The starting design is a nanobody modelled against a YopX protein domain-containing protein from an unclassified Paenibacillus. None of these binders has been made or assayed, so all structures and outcomes are predictions.

Target sequence: MRNIKFRGKRVDNGEWVHGYLIGEDVIVGEIVEWDSEYFCTEFWQKVDPATVGQFIDLPNYGVWEGDIYEFTRPWSNGALERGVVKCTEHAEWAVNAWMLTGIYEHGKPIGNIHDNPELLQGENKLG

Starting nanobody: QVQLQESGGGLVQAGGSLRLSCAASGRISDLDTLGWYRQAPGKERELVATITSRGITNYADSVRGRFTIARDNAKNTVYLQMNSLNPEDTAVYYCNALRLDYAEGRVKPYWGQGTQVTVSS

Backbone model:
């Protein structure tokens, strides 16, 4: 079964787990056993729902919801912009006012909001 | 037990729209994830869209921006609004629901019978 991949931080140890999201707070692995009523998976991990993010499979790039993306603005003279990868109300991926599909090749993730919130407060916070 | 029944499929011209409905026999508020899958001839069943009990939605890249999943707990129904259809969207569409068994670490799936969507050029 081809499914959308997710990540989240395990509630028991704070480590990232990757897999398939069921409900709001359980990330599971591949199905390993089933019968007429239930299926079981390689692993079953309860995660902090605030950390849950979806994998965005772009050509030659992998990006996660919640990543902090730094990119060169289109039609600028090298101006850098950074922001959080988010889903819009129209179910499209964006960084600030820019559609991810229009900018992803001109940037890279530099962290994520769960591990690196300081990256959003500007350069004077790093100093 | 939860029984799922799809409706709203049919033949539509490219560029057109359809709205699929999935009626549930049990309360959909008790289900952890609701979704739509599709299967084209000769292909594997693939995820189209999911929605959680809090309304968090996720979409396959091929339909993002064109399809919208919604749930109506009062009518016990989940919908798939499909806009800007193209021939590659031709498939049997299946309603799906998942219930977590936290005590045993298992998942209970429920599937509908499927409804055919055909998009002509």
């Amino acid at each position: 079964m081809r499914n959308i991949k997710f990540r989240g931080k395990r509630v028991d140890n704070g480590e990232w787990v990757h897999g398939y999201l069921i409900g709001e707070d359980v990330i599971v692995g591949e199905i390993v056993e089933w019968d007429s009523e239930y299926f079981c998976t390689e692993f079953w991990q309860k995660v902090d729902p605030a950390t849950v993010g979806q994998f965005i499979d772009l050509p030659n790039y992998g990006v996660w919801e919640g990543d902090i993306y730094e990119f060169t603005r289109p039609w600028s003279n090298g101006a850098l912009e950074r922001g959080v990868v988010k889903c819009t109300e129209h179910a499209e991926w964006a960084v600030n006012a820019w559609m991810l599909t229009g900018i992803y090749e001109h940037g890279k993730p530099i962290g994520n909001i769960h591990d690196n919130p300081e990256l959003l407060q500007g350069e004077n916070k790093l100093g | 037990q939860v029984q799922l029944q799809e409706s709203g499929g049919g033949l539509v011209q490219a560029g057109g729209s359809l709205r699929l409905s999935c009626a549930a026999s049990g309360r959909i508020s008790d289900l952890d994830t609701l979704g739509w899958y599709r299967q084209a001839p000769g292909k594997e069943r693939e995820l189209v869209a999911t929605i959680t009990s809090r309304g968090i939605t996720n979409y396959a890249d091929s339909v993002r921006g064109r399809f919208t999943i919604a749930r109506d707990n009062a009518k016990n129904t989940v919908y798939l609004q499909m806009n800007s259809l193209n021939p590659e969207d031709t498939a049997v569409y299946y309603c799906n629901a998942l219930r977590l068994d936290y005590a045993e670490g298992r998942v209970k799936p429920y599937w509908g019978q499927g409804t055919q969507v055909t998009v002509s050029s």

Residues are numbered sequentially along each chain, not by an antibody scheme. The binder's CDR3 lays L98, L100 and V107 across a hydrophobic patch formed by target I22, V26, F39 and W44. From CDR1, T33 hydrogen-bonds to the backbone of target G23, while CDR2 meets target E24. Framework residues L47 and R64 extend the interface to target I4 and W93.

## Round 1

What does D101L+V107A do in CDR3?

The variant is predicted to bind worse, so the starting design remains the incumbent. V107 rests against target I22 and F39 and shares a backbone hydrogen bond with F39, whereas alanine only grazes them. Position 101 makes little contact either way, so the lost valine is the likelier cause, though neither mutation is tested alone.

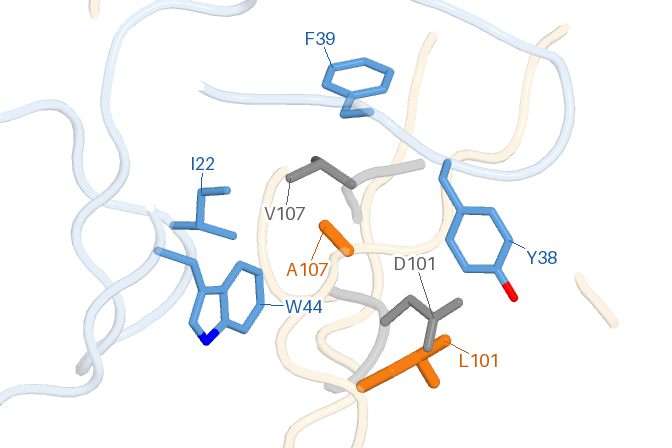
V107A and D101L are shown near target I22, Y38, F39 and W44, with old side chains gray, new ones orange and target residues blue. Dashes in these pictures mark polar contacts in a single prediction; the text counts only contacts that most of the models share.

## Round 2

How does another CDR3 pair, L98H+Y102L, fare?

It is predicted to bind far worse and is dropped. In the incumbent, L98 touches target I22 and F39, and Y102 hydrogen-bonds to target D25. The variant has no reliable pose to inspect, but a polar histidine may suit the hydrophobic patch poorly.

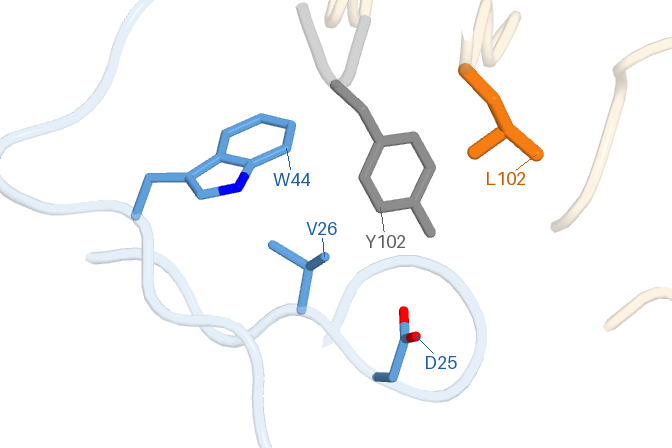
Y102L is overlaid on the incumbent's pose beside target D25, V26 and W44.

## Round 3

What follows from D32Q+G105F, in CDR1 and CDR3?

Predicted binding is far worse, and the incumbent stays. D32 only brushes target G23, as G105 does target W44, so lost contacts do not explain why the variant cannot be placed reliably. Phenylalanine might crowd the interface or alter the loop's shape.

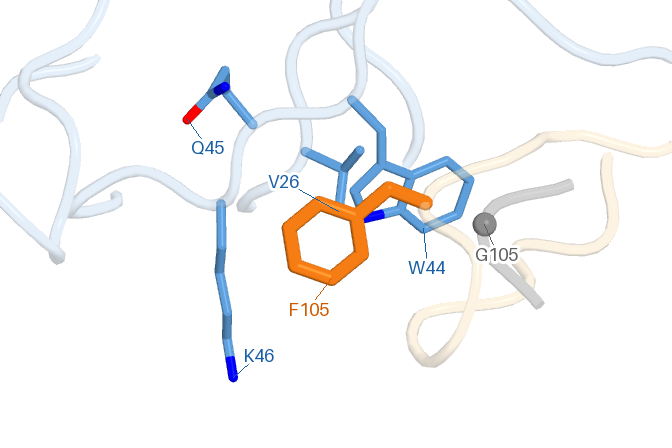
G105F is superimposed on the incumbent's pose near target V26, W44, Q45 and K46.

## Round 4

Does Y102R, in CDR3, help or hurt?

This design is predicted to bind better and becomes the incumbent. Tyrosine hydrogen-bonds to target D25 and leans on V26 and W44. Arginine gives up that packing and forms a salt bridge with D25, which suggests that a complementary charge is worth more here than an aromatic ring.

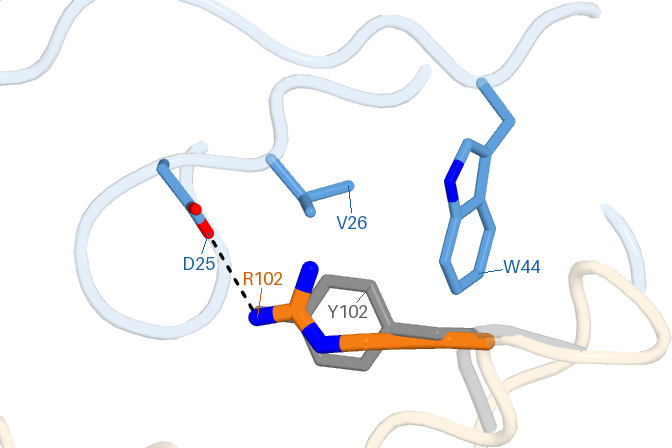
Y102R appears with target D25, V26 and W44.

## Round 5

What happens when CDR1 takes T33I?

The variant is predicted to bind far worse and is set aside. Isoleucine lacks the hydroxyl with which threonine can hydrogen-bond to the backbone of target G23. No dependable pose emerges, but losing that bond while adding branched bulk is a plausible cause.

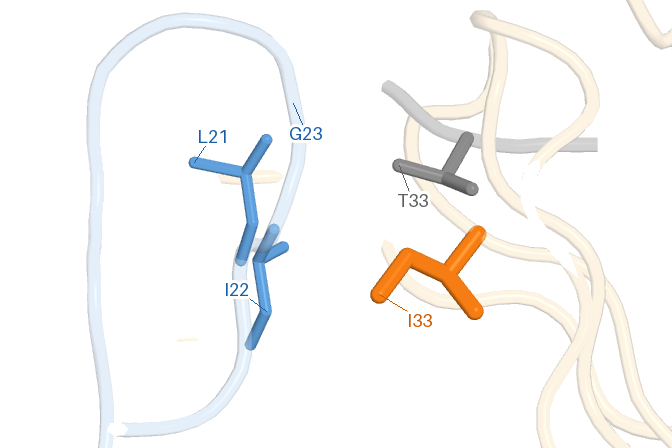
T33I is drawn beside target L21, I22 and G23.

## Round 6

How does P109M, late in CDR3, compare?

It is predicted to bind about as well, and proline stays. Methionine keeps the contact with target F39, touches E37 and Y38, and forms a backbone hydrogen bond with E37. Binder K108 gains a salt bridge to target E37, but binder R64 loses its hydrogen bond to target A91, so the changes may offset each other.

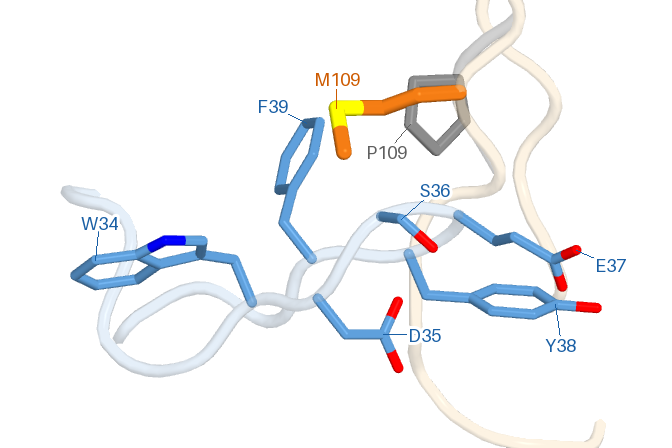
P109M is shown along the target stretch from W34 to F39.

## Round 7

What comes of T52S+R54G+N58G in CDR2?

The trio is predicted to bind better and is carried forward. S52 sits against target G23, where threonine engaged E24. G54 retains the backbone hydrogen bond to target E24, and G58 largely gives up contact with target F6. Elsewhere, binder I56 gains packing with target L21, and binder L98 with target F39. Smaller side chains may let the loop seat more closely, though no single mutation can be credited.

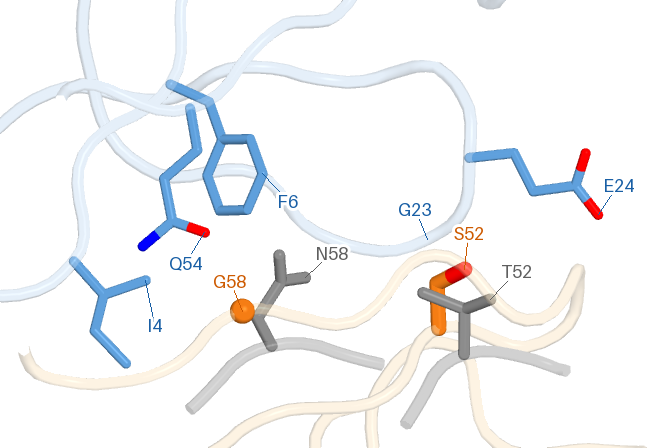
N58G and T52S appear with target I4, F6, G23, E24 and Q54.

## Round 8

What is the effect of R99K in CDR3?

Predicted binding is essentially unchanged, and the incumbent stands. Arginine only skims target Y38, and lysine makes no lasting contact. A swap that preserves charge at the fringe of the interface probably has little to alter.

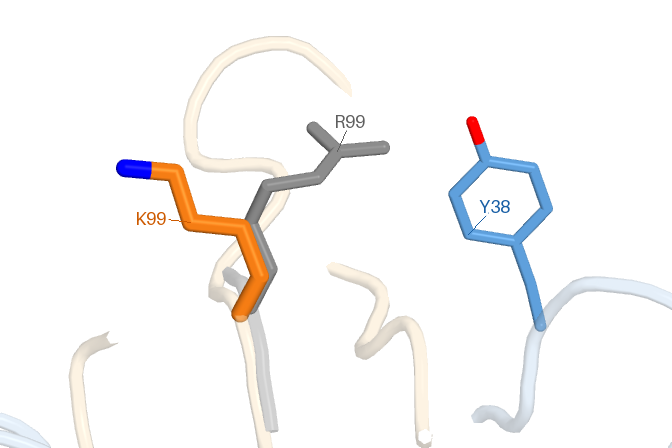
R99K is drawn with target Y38.

## Round 9

Where does L100E+R102H leave CDR3?

The pair is predicted to bind far worse and is discarded. L100 nestles among target I22, V26 and W44, where burying a glutamate would probably be costly. Histidine, mostly uncharged, is also unlikely to keep the salt bridge to target D25. Without a trustworthy pose, both explanations remain inferences.

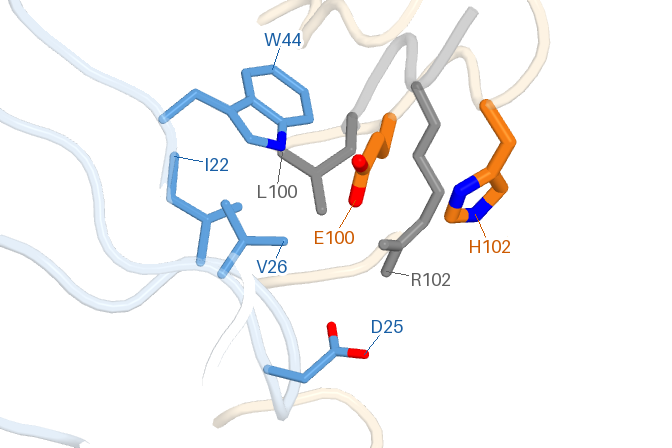
L100E and R102H are laid over the incumbent's pose with target I22, D25, V26 and W44.

## Round 10

How do two methionines, T33M+G105M, fare in CDR1 and CDR3?

The variant is predicted to bind much as before and is not adopted. M33 trades the hydrogen bond to target G23 for packing against L21 and I22, while M105 settles on target W44, which glycine hardly reaches. Flexible, unbranched methionine may fit at 33 where isoleucine does not, or M105 may be masking a loss.

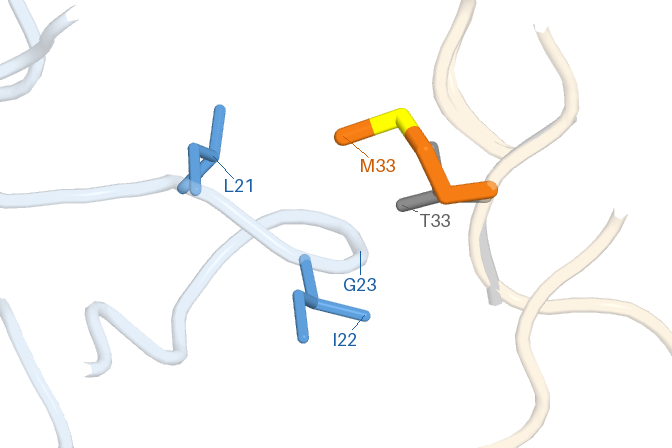
T33M appears beside target L21, I22 and G23.

## Round 11

What about two arginines, I56R+P109R, in CDR2 and CDR3?

Together they are predicted to bind better, giving a new incumbent. R56 keeps isoleucine's contact with target L21, adds packing and a hydrogen bond at V52, and forms a salt bridge with E65. R109 stays on target F39 and gains a backbone hydrogen bond with E37. Methionine makes that same bond in round 6 without benefit, which hints at a larger role for R56, though neither arginine is tested alone.

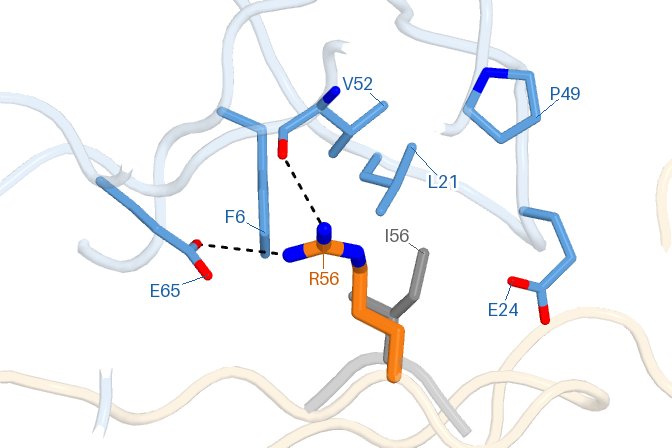
I56R is shown among target F6, L21, E24, P49, V52 and E65.

## Round 12

What does S53Y+D101L+V107W do across CDR2 and CDR3?

This combination is predicted to bind far worse and goes no further. In the incumbent, S53 hydrogen-bonds to target E24, V107 fits against target I22 and F39, and D101 is peripheral. Large aromatic rings may overfill the first two sites, but the variant yields no credible pose to check.

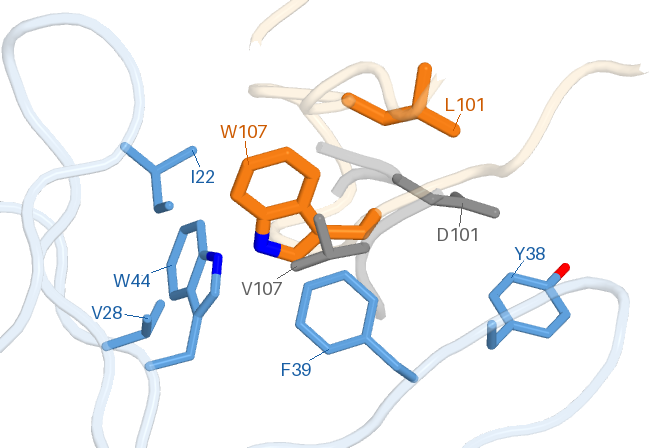
V107W and D101L are drawn with target I22, V28, Y38, F39 and W44.

## Round 13

How does R56Y+L98V+R109K play out in the same loops?

It is predicted to bind worse, so the incumbent holds. Y56 still covers target L21 and V52 but replaces the E65 salt bridge with a hydrogen bond. The shorter V98 keeps target F39 and loses I22. K109 adds contacts along target D35 to Y38, while binder L47 and S52 lose hydrogen bonds. The losses seem to outweigh the gains, with no one mutation clearly responsible.

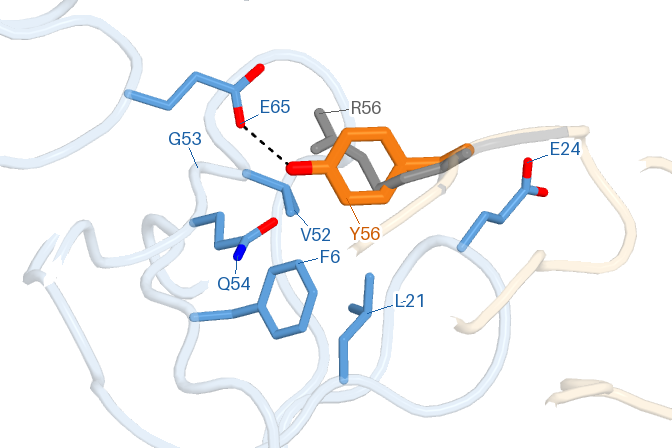
R56Y appears near target F6, L21, V52 and E65.

## Round 14

What results from T33L+L100N+D101L in CDR1 and CDR3?

The design is predicted to bind far worse and is not kept. Leucine at 33 cannot make threonine's side-chain hydrogen bond to target G23, and N100 would bring a polar amide to target I22, V26 and W44. Either could explain the lack of a settled pose, and D101L may contribute too.

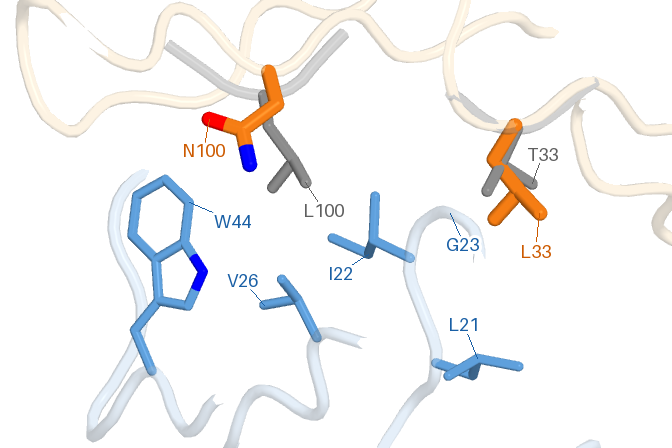
L100N and T33L are overlaid on the incumbent's pose near target L21, I22, G23, V26 and W44.

## Round 15

How does CDR2 respond to G54Y?

With tyrosine, the nanobody is predicted to bind far worse, and glycine stays. G54 hydrogen-bonds to target E24 through its backbone, while the variant cannot be placed with confidence. Arginine makes that bond in earlier designs, so size alone is an incomplete explanation. The altered loop may need glycine's flexibility or lack room for a rigid ring.

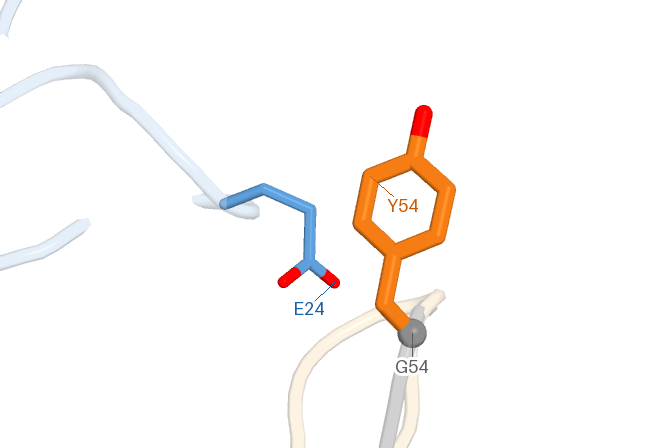
G54Y is superimposed on the incumbent's pose beside target E24.

## Round 16

What does the neighbouring mutation G55R do?

The variant is predicted to bind about equally well, leaving the incumbent in place. Glycine and arginine both scarcely reach target E24, so the added charge apparently finds no partner.

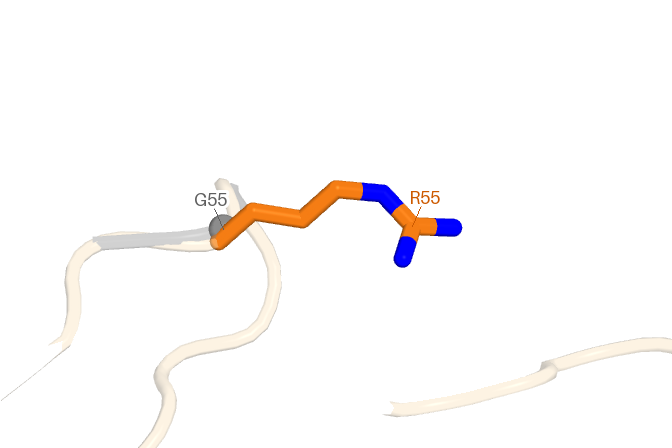
G55R is shown with no target residue close enough to draw.

## The overall best design

The design from round 11 carries T52S+R54G+I56R+N58G+Y102R+P109R. It is predicted to bind far better than the start, with a confidently modelled interface.

Final sequence: QVQLQESGGGLVQAGGSLRLSCAASGRISDLDTLGWYRQAPGKERELVATISSGGRTGYADSVRGRFTIARDNAKNTVYLQMNSLNPEDTAVYYCNALRLDRAEGRVKRYWGQGTQVTVSS

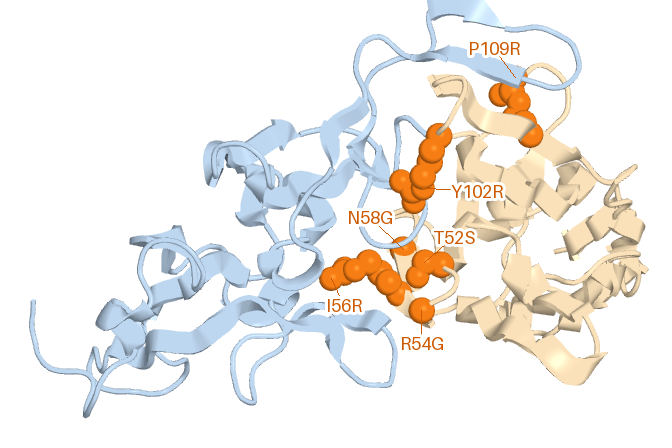
The whole complex shows the target in pale blue and the binder in pale orange, with side chains that differ from the start as orange spheres.

## What this target wants

The predictions favor medium-sized aliphatic side chains at binder positions 98, 100 and 107, covering target I22, V26, F39 and W44. Backbone hydrogen bonds from binder 107 and 109 secure this loop to target F39 and E37, while framework L47 and R64 hold the regions around target I4 and W93.

They also favor arginine where it can reach an acidic partner: at 56 for target E65, and at 102 for target D25, although the latter bridge is not among the final model's main contacts. Near target G23 and E24, the preferred binder residues are small ones that hydrogen-bond, namely T33, S52, S53 and G54.

The clearest things to avoid are isoleucine at 33 and tyrosine at 54. Combined mutations also argue, less directly, against polar residues at 98 or 100, a much smaller or larger residue at 107, and aromatic bulk at 53 or 105. Extra contacts alone do not guarantee better predicted binding.